Side-chain changes in a minibinder against a TonB C-terminal domain protein

The target is a TonB C-terminal domain-containing protein from Sphingomonadaceae, or possibly one domain of it. Its site is a broad surface made mostly of strands and loops, against which a 64-residue minibinder lays its own strands and a long loop. All structures and binding effects described here are computed rather than measured, and they may be mistaken.

Target sequence: MAMAVQQASIDNVRLPLQPSPKALALSANGVETIRLTVAPDGTIAGCNAQVANHGPIEDRDNCRKLLTLKAIPASDQAGTSLHGMLEFRLSWKRTDANAGARADASSGADLYLPLRQMPDGARDDATTNVNLVVAADGKVETCEPTSSSGNIALDKAACQAVMRSGTQPLNDATGTPVRAVQTLAIGFSVQP

Starting binder sequence: MKIEKEAKINGKSVIIEIDVPEGTEVELYSPNTDDYNKPPYTRIKFRVEKDGKTEVSEEEINSL

Computed backbone of the complex, before any changes:
């Protein structure tokens, strides 16, 4: 019996996920995205933490703290541990400042699929999260929707599209592409 | 000001550590990967008032 693909996860850990103090000093609002690469043994193999404002600001202090984290590794449908990923996105605003302004934190989904038209009843912001097993060469071996857009046809279309196109493989700590579980948020855009 | 709060991310308990000035609101977004019927994201909102009072709330959302 095949098991579901599992993304890396964390349980019973302390998670230092505060915005960069440098970024907080420079702007009353902003967004920081933290991406962790989790090795098959549950250790953190990589960390990228960046603030998206007027020029990227790297948050090396947050990454340094997170590199000692122990996670539950990702697994494929056979239950085999492999590389995986964790993503956290932080937005902040100072409540004492000009409260109307907010940094545009949203890049939306990771990938947008073109449609000729939205299915009846689908929301404009429909998003499907999928778990993928992606081979080192970028071929998608498995795709499972893990959070529905609210429309089953869109969820299926998301997986069909990524299975056809493949995606960029995850790299390990040495920069070498590896077989990994990736989680993507898939959005949809209507083409003229 | 340092604040620590227990939260759930994909059904698992974590302690989130936040250190921000008073009068700051932080929203943490994490993709949901544990339940097909959940919306795509969980948002956890941390608010540190000017008087040092803290508030935390959680909700599931469809888009960032």
């Amino acid at each position: 019996m095949a098991m579901a693909v599992q993304q890396a996860s964390i349980d019973n850990v302390r998670l230092p996920l505060q915005p960069s103090p440098k970024a907080l000093a420079l702007s009353a609002n902003g967004v920081e995205t933290i991406r962790l690469t989790v090795a098959p043994d549950g250790t953190i193999a990589g960390c990228n933490a960046q603030v998206a404002n007027h020029g990227p600001i790297e948050d090396r202090d947050n990454c340094r703290k997170l590199l000692t984290l122990k996670a539950i590794p990702a697994s494929d449908q056979a239950g085999t541990s492999l590389h995986g990923m964790l993503e956290f996105r932080l937005s902040w605003k100072r409540t004492d400042a000009n409260a109307g302004a907010r940094a545009d934190a949203s890049s939306g989904a990771d990938l947008y699929l073109p449609l000729r038209q939205m299915p009846d009843g689908a929301r404009d912001d429909a998003t499907t999260n999928v778990n993928l097993v992606v081979a080192a060469d970028g071929k998608v071996e498995t795709c499972e929707p893990t959070s529905s857009s609210g429309n089953i046809a869109l969820d299926k279309a998301a997986c069909q599209a990524v299975m056809r196109s493949g995606t960029q493989p995850l790299n390990d700590a040495t920069g070498t592409p590896v077989r990994a579980v990736q989680t993507l948020a898939i959005g949809f855009s209507v083409q003229p | 000001m340092k604040i620590e709060k227990e939260a759930k991310i994909n059904g698992k308990s974590v302690i989130i550590e936040i250190d921000v000035p008073e009068g700051t609101e932080v929203e943490l977004y994490s993709p949901n990967t544990d339940d097909y019927n959940k919306p795509p994201y969980t948002r956890i909102k941390f608010r540190v008032e000017k008087d040092g009072k803290t508030e935390v709330s959680e909700e599931e959302i469809n888009s960032l």

Each design changes the binder and is compared with the baseline, the best design up to that point, which is initially the starting binder.

The first design combines E to D at position 25 with Y to E at position 41, and is predicted to be strongly detrimental to binding. In the binder's third strand, the shorter D25 keeps its backbone hydrogen bonding to target K93 but loses the salt bridge and packing with that lysine. Position 41, in the fourth strand, only grazes the target in either form. The cost cannot be divided between the changes, and neither is kept.

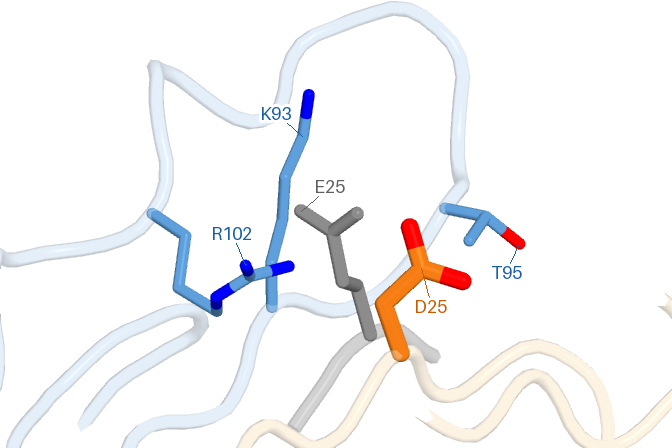
E to D at position 25 near target K93, T95 and R102, with the old side chain in gray, the new in orange and target residues in blue. Here and below, any dashes link polar atoms that lie close in one sampled model; only those that persist from model to model count as bonds in the text.

With E to H at position 27 and L to P at position 64, engagement with the target likely intensifies. H27, in the third strand, pairs its backbone with target S91 just as E27 does. At the binder's tail, P64 gives up the leucine's packing on target R89 and S106, and binder N62 loses a hydrogen bond to target R123. These contacts do not explain the gain, but both changes enter the baseline.

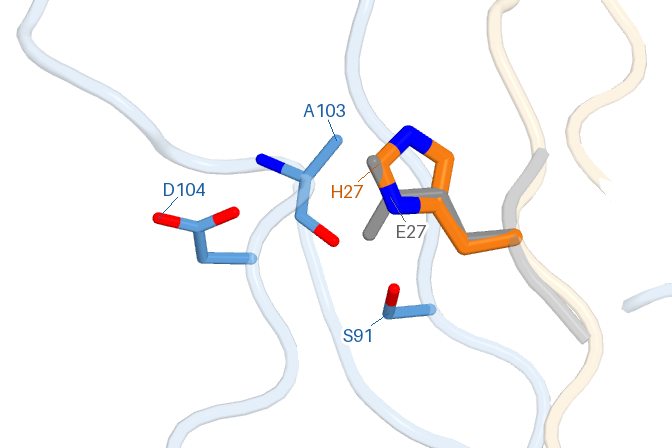
E to H at position 27 near target S91, A103 and D104.

Changing H to E at position 27 and Y to E at position 29 lowers predicted affinity. Both third-strand residues keep their backbone pairing and gain salt bridges, E27 with target R102 and E29 with target R89. However, the tyrosine's packing on target R89 and A105 disappears. Exposed salt bridges may be poor compensation for an aromatic contact, although the reversal at position 27 could also contribute. The baseline stands.

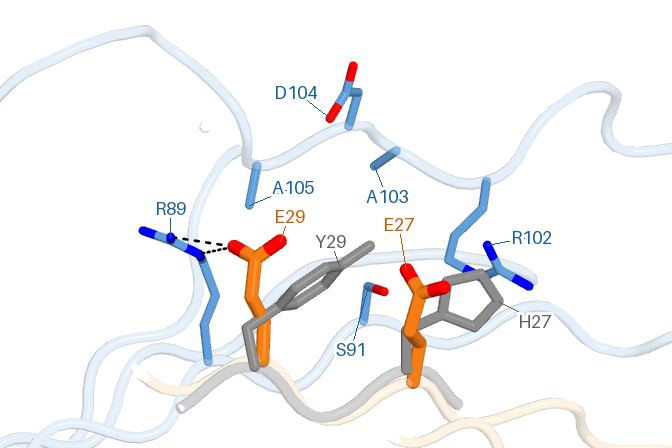
Y to E at position 29 and H to E at position 27, near target R89, S91 and R102.

Taken on its own, E to Q at position 25 appears in the model to disfavor binding sharply. Q25 retains the backbone link to target K93 but packs on target T95 instead of the lysine. The binder shifts, and its K12 leaves target S9, I10 and I72. The local contacts do not account for so large an effect, and the change is dropped.

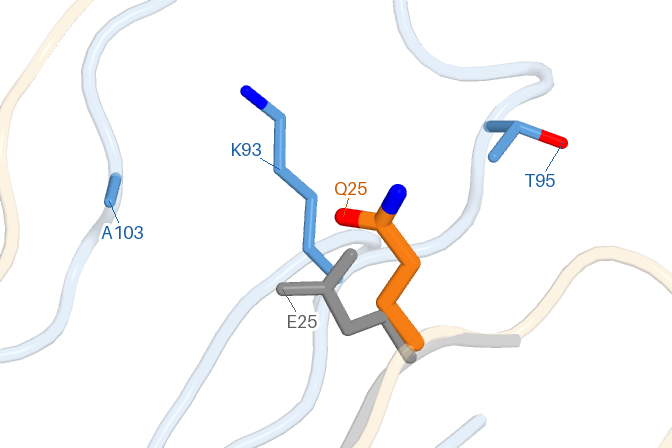
E to Q at position 25 near target K93 and T95.

The form with Y to D at position 29 is expected to grip the target much less tightly. D29 preserves the backbone pairing with target R89, but neither packs on R89 and A105 nor forms a salt bridge. This single change suggests that the tyrosine's broad ring, lying against the arginine, supplies something a short acid cannot. Y29 is retained.

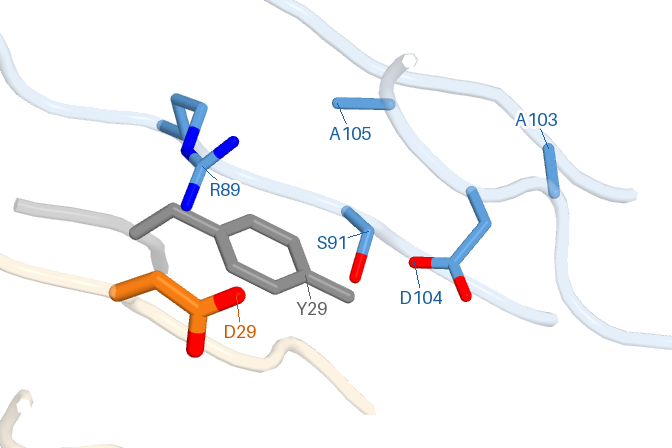
Y to D at position 29 near target R89, S91 and A105.

Applied to the baseline, Y to D at position 41 is predicted to be highly detrimental. Y41 only brushes target R89 and A185, and D41 has no steady target contact. Yet the binder moves, losing the contacts of its N32 with target N129 and its Y36 with target P145. The tyrosine may support the binder's own structure and so position the preceding loop. It stays in place.

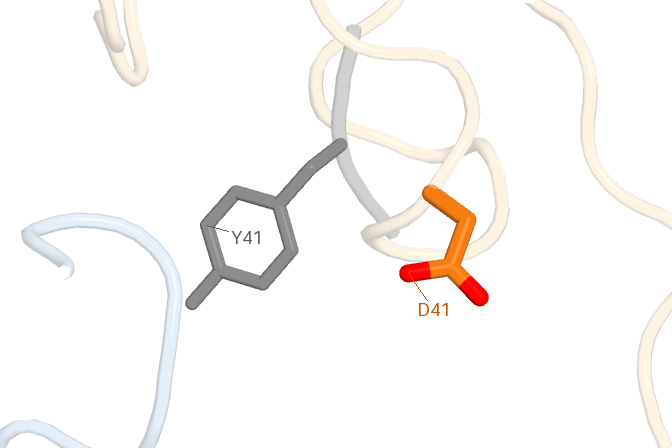
Y to D at position 41, with the old binder laid onto the new pose and no target residue near enough to draw.

With L to Q at position 28 and Y to Q at position 41, engagement likely fades severely. The model cannot place this binder reliably, so its new contacts are unknown. In the baseline, third-strand L28 sits against target L17, F88 and L90, a hydrophobic patch that should suit a polar amide poorly. Loss of Y41 could also be responsible, and both changes are discarded.

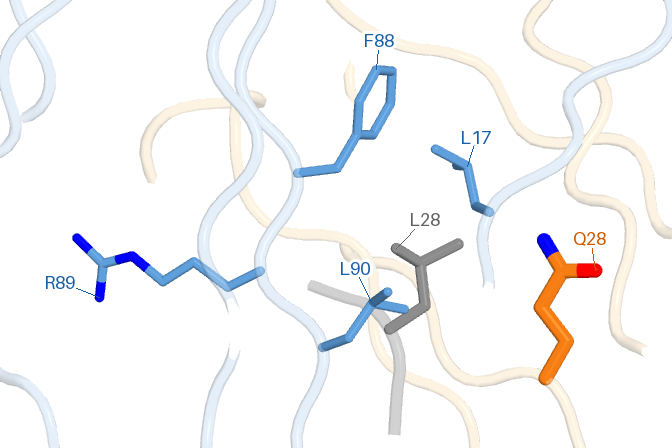
L to Q at position 28, laid onto the earlier pose beside target L17, F88 and L90.

Changing E to M at position 25 and Y to R at position 36 reduces computed affinity. M25 keeps only the backbone link to target K93. In the binder's long loop, Y36 packs on target P145 and S148 and hydrogen-bonds to target T146, S148 and D155. R36 abandons all of these for packing on target S106 and a salt bridge with target D110, and the pose shifts. Losing the tyrosine's anchorage is a plausible cause, though not an isolated one. Neither change is kept.

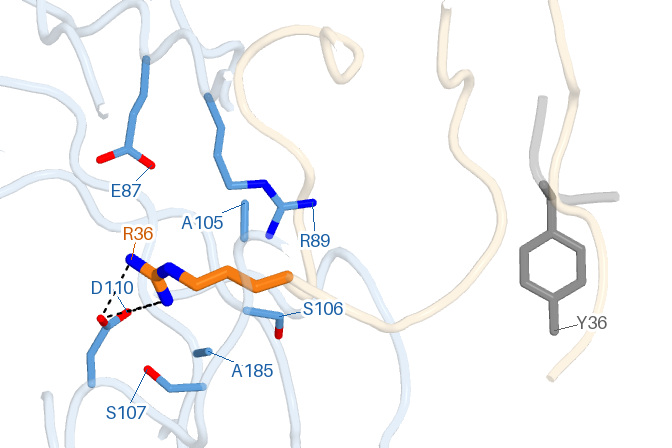
Y to R at position 36 near target S106 and D110, with the old binder laid onto the new pose.

Taken together, K to D at position 12 and H to Q at position 27 appear to disfavor binding in the prediction. K12, in the second strand, lies along target S9, I10, D11 and I72. The shorter D12 gains a hydrogen bond to the backbone of I10, but loses S9 and I72 and brings a like charge close to D11. Q27 keeps the pairing with target S91. The visible losses are at position 12, although Q27 may share the cost, and the baseline is unchanged.

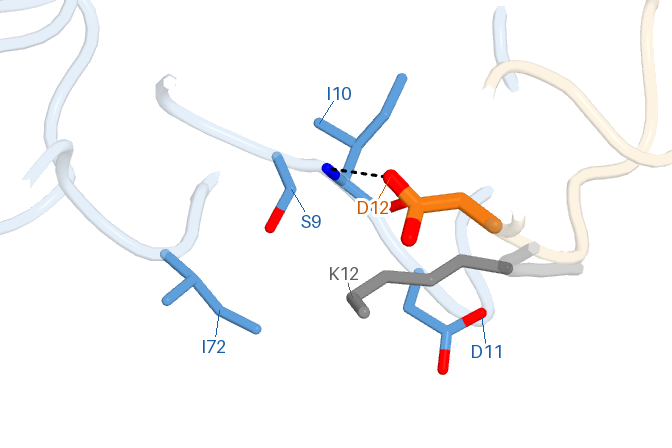
K to D at position 12 near target S9, I10, D11 and I72.

The form with Y to L at position 29 and N to F at position 32 is predicted to grip far less tightly. No dependable bound arrangement emerges. The changes remove the ring that lies on target R89 and put a bulky hydrophobic group on a loop residue whose backbone hydrogen-bonds to target N129. Either could be disruptive, and neither is adopted.

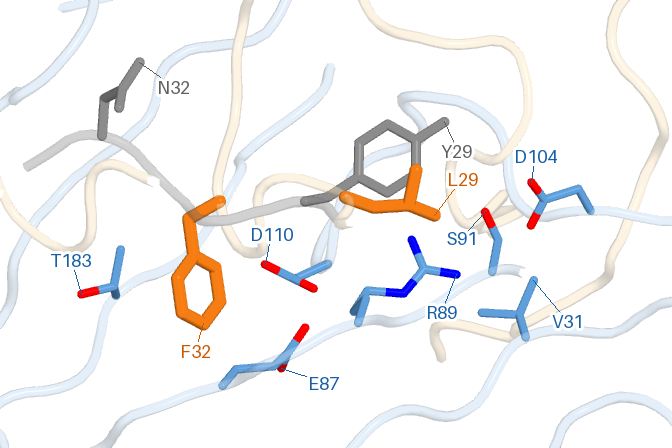
Y to L at position 29 and N to F at position 32, near target E87, R89 and T183.

The pairing of V to F at position 26 with K to Y at position 38 is predicted to be detrimental. Third-strand F26 adds target L90 to the valine's contact with target P19. In the loop, Y38 loses the lysine's backbone hydrogen bond to target S147, and binder N32, Y36 and P39 also lose backbone bonds to the target. The loosened loop may outweigh the extra packing, whichever change causes it. The pair is set aside.

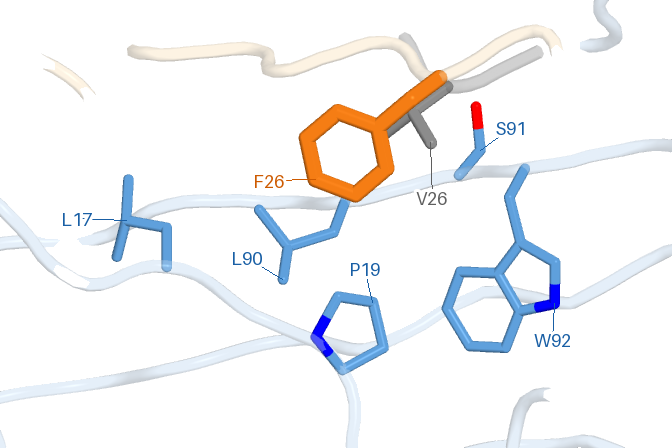
V to F at position 26 near target L17, P19 and L90.

With K to R at position 12 and G to S at position 23, engagement likely fades markedly. R12 keeps the positive charge but packs only on target I10 and D11. S23, at the start of the third strand, retains the glycine's hydrogen bonds to target T95 and adds contact with target D96. The binder shifts, and its N32 and Y36 lose contacts. Arginine may fit less well than lysine, or the strand may need glycine's flexibility. Both original residues remain.

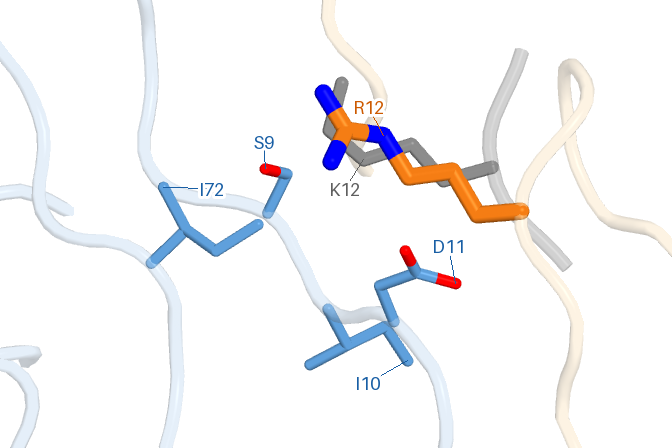
K to R at position 12 near target S9, I10, D11 and I72.

Changing P to L at position 40 leaves predicted affinity essentially unchanged. This loop residue trades packing on target T127 and a backbone hydrogen bond to target N129 for packing on N129, while binder T33 gains a backbone bond to target N131. The exchange seems roughly even, and the baseline keeps its proline.

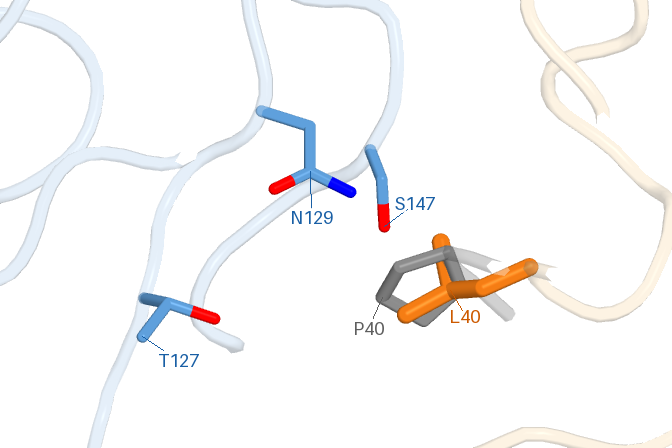
P to L at position 40 near target T127, N129 and S147.

Taken on its own, P to K at position 31 appears in the model to favor binding. At the end of the third strand, P31 makes only glancing contact with target E87 and N129. K31 forms salt bridges with target E87 and D110, hydrogen-bonds to the backbone of target T183 and packs on target A185. A long, positively charged side chain seems to complement this acidic spot, which proline leaves largely unused. This design becomes the baseline.

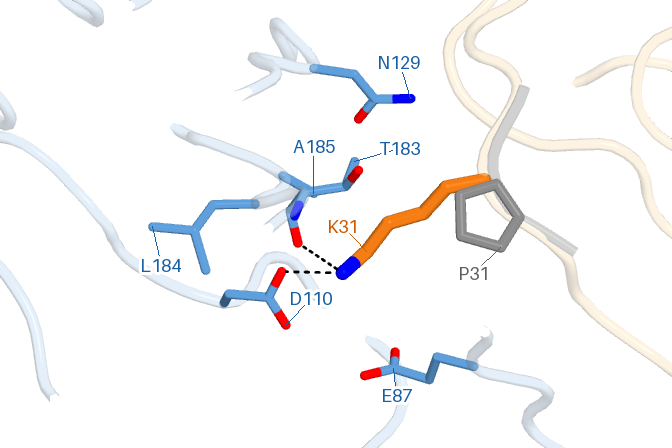
P to K at position 31 near target E87, D110, T183 and A185.

The form with S to D at position 13 is expected to grip about as tightly as the baseline. This second-strand residue keeps its backbone hydrogen bonds to target D11 and N12, although its new charge lies near D11. The position probably tolerates this because it binds through its main chain. The change is not carried forward.

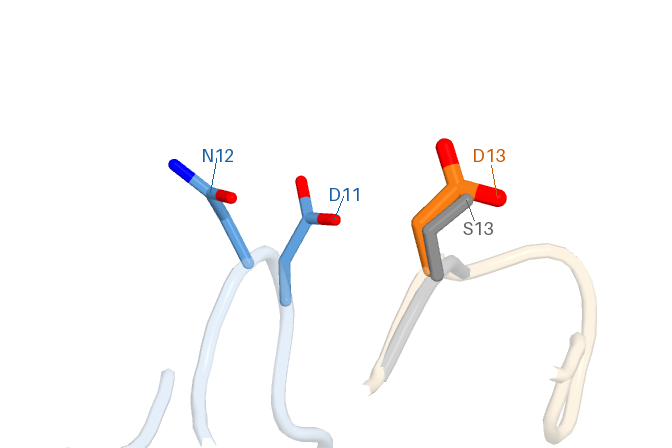
S to D at position 13 near target D11 and N12.

Applied together, D to S at position 19 and E to Y at position 25 are predicted to be neutral. Second-strand S19 gains backbone pairing with target L17, where D19 merely grazes target Q18. Y25 keeps the backbone link to target K93 and moves its packing to target T95. Glutamine makes the same move with a much poorer prediction, so that exchange alone cannot explain either result, and S19 may be offsetting a cost here. The baseline is retained.

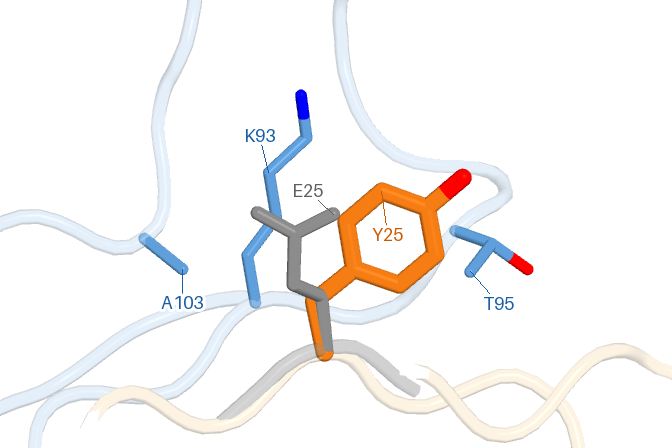
E to Y at position 25 near target K93 and T95.

The best design overall carries E to H at position 27, P to K at position 31 and L to P at position 64, and is predicted to bind far better than the starting binder, with a confidently modelled interface.

Final binder sequence: MKIEKEAKINGKSVIIEIDVPEGTEVHLYSKNTDDYNKPPYTRIKFRVEKDGKTEVSEEEINSP

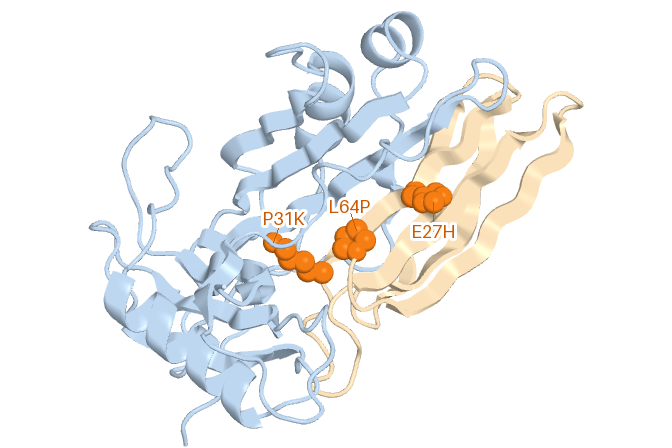
The final complex, with the target in pale blue, the binder in pale orange and side chains that differ from the start as orange spheres.

The predictions favor a binder that pairs its second strand with target residues 12 to 17 and its third with target residues 89 to 95, while its long loop holds target N129 and the region around S147. On this framework they favor lysine at binder position 31 for target E87 and D110, tyrosine at 29 against target R89, and tyrosine at 41 despite its slight contact. Glutamate is the safest choice at 25, although tyrosine is tolerated alongside S19. Evidence from combined changes also supports lysine at 12, a hydrophobic residue at 28 for target L17, F88 and L90, tyrosine at 36 for target P145 and D155, and H27 together with P64. Positions 13 and 40 accept the alternatives tried. The predictions argue against acids at 29 and 41, glutamine at 25, and changes that gain a salt bridge or local contact while giving up aromatic packing or the loop's hold on the target.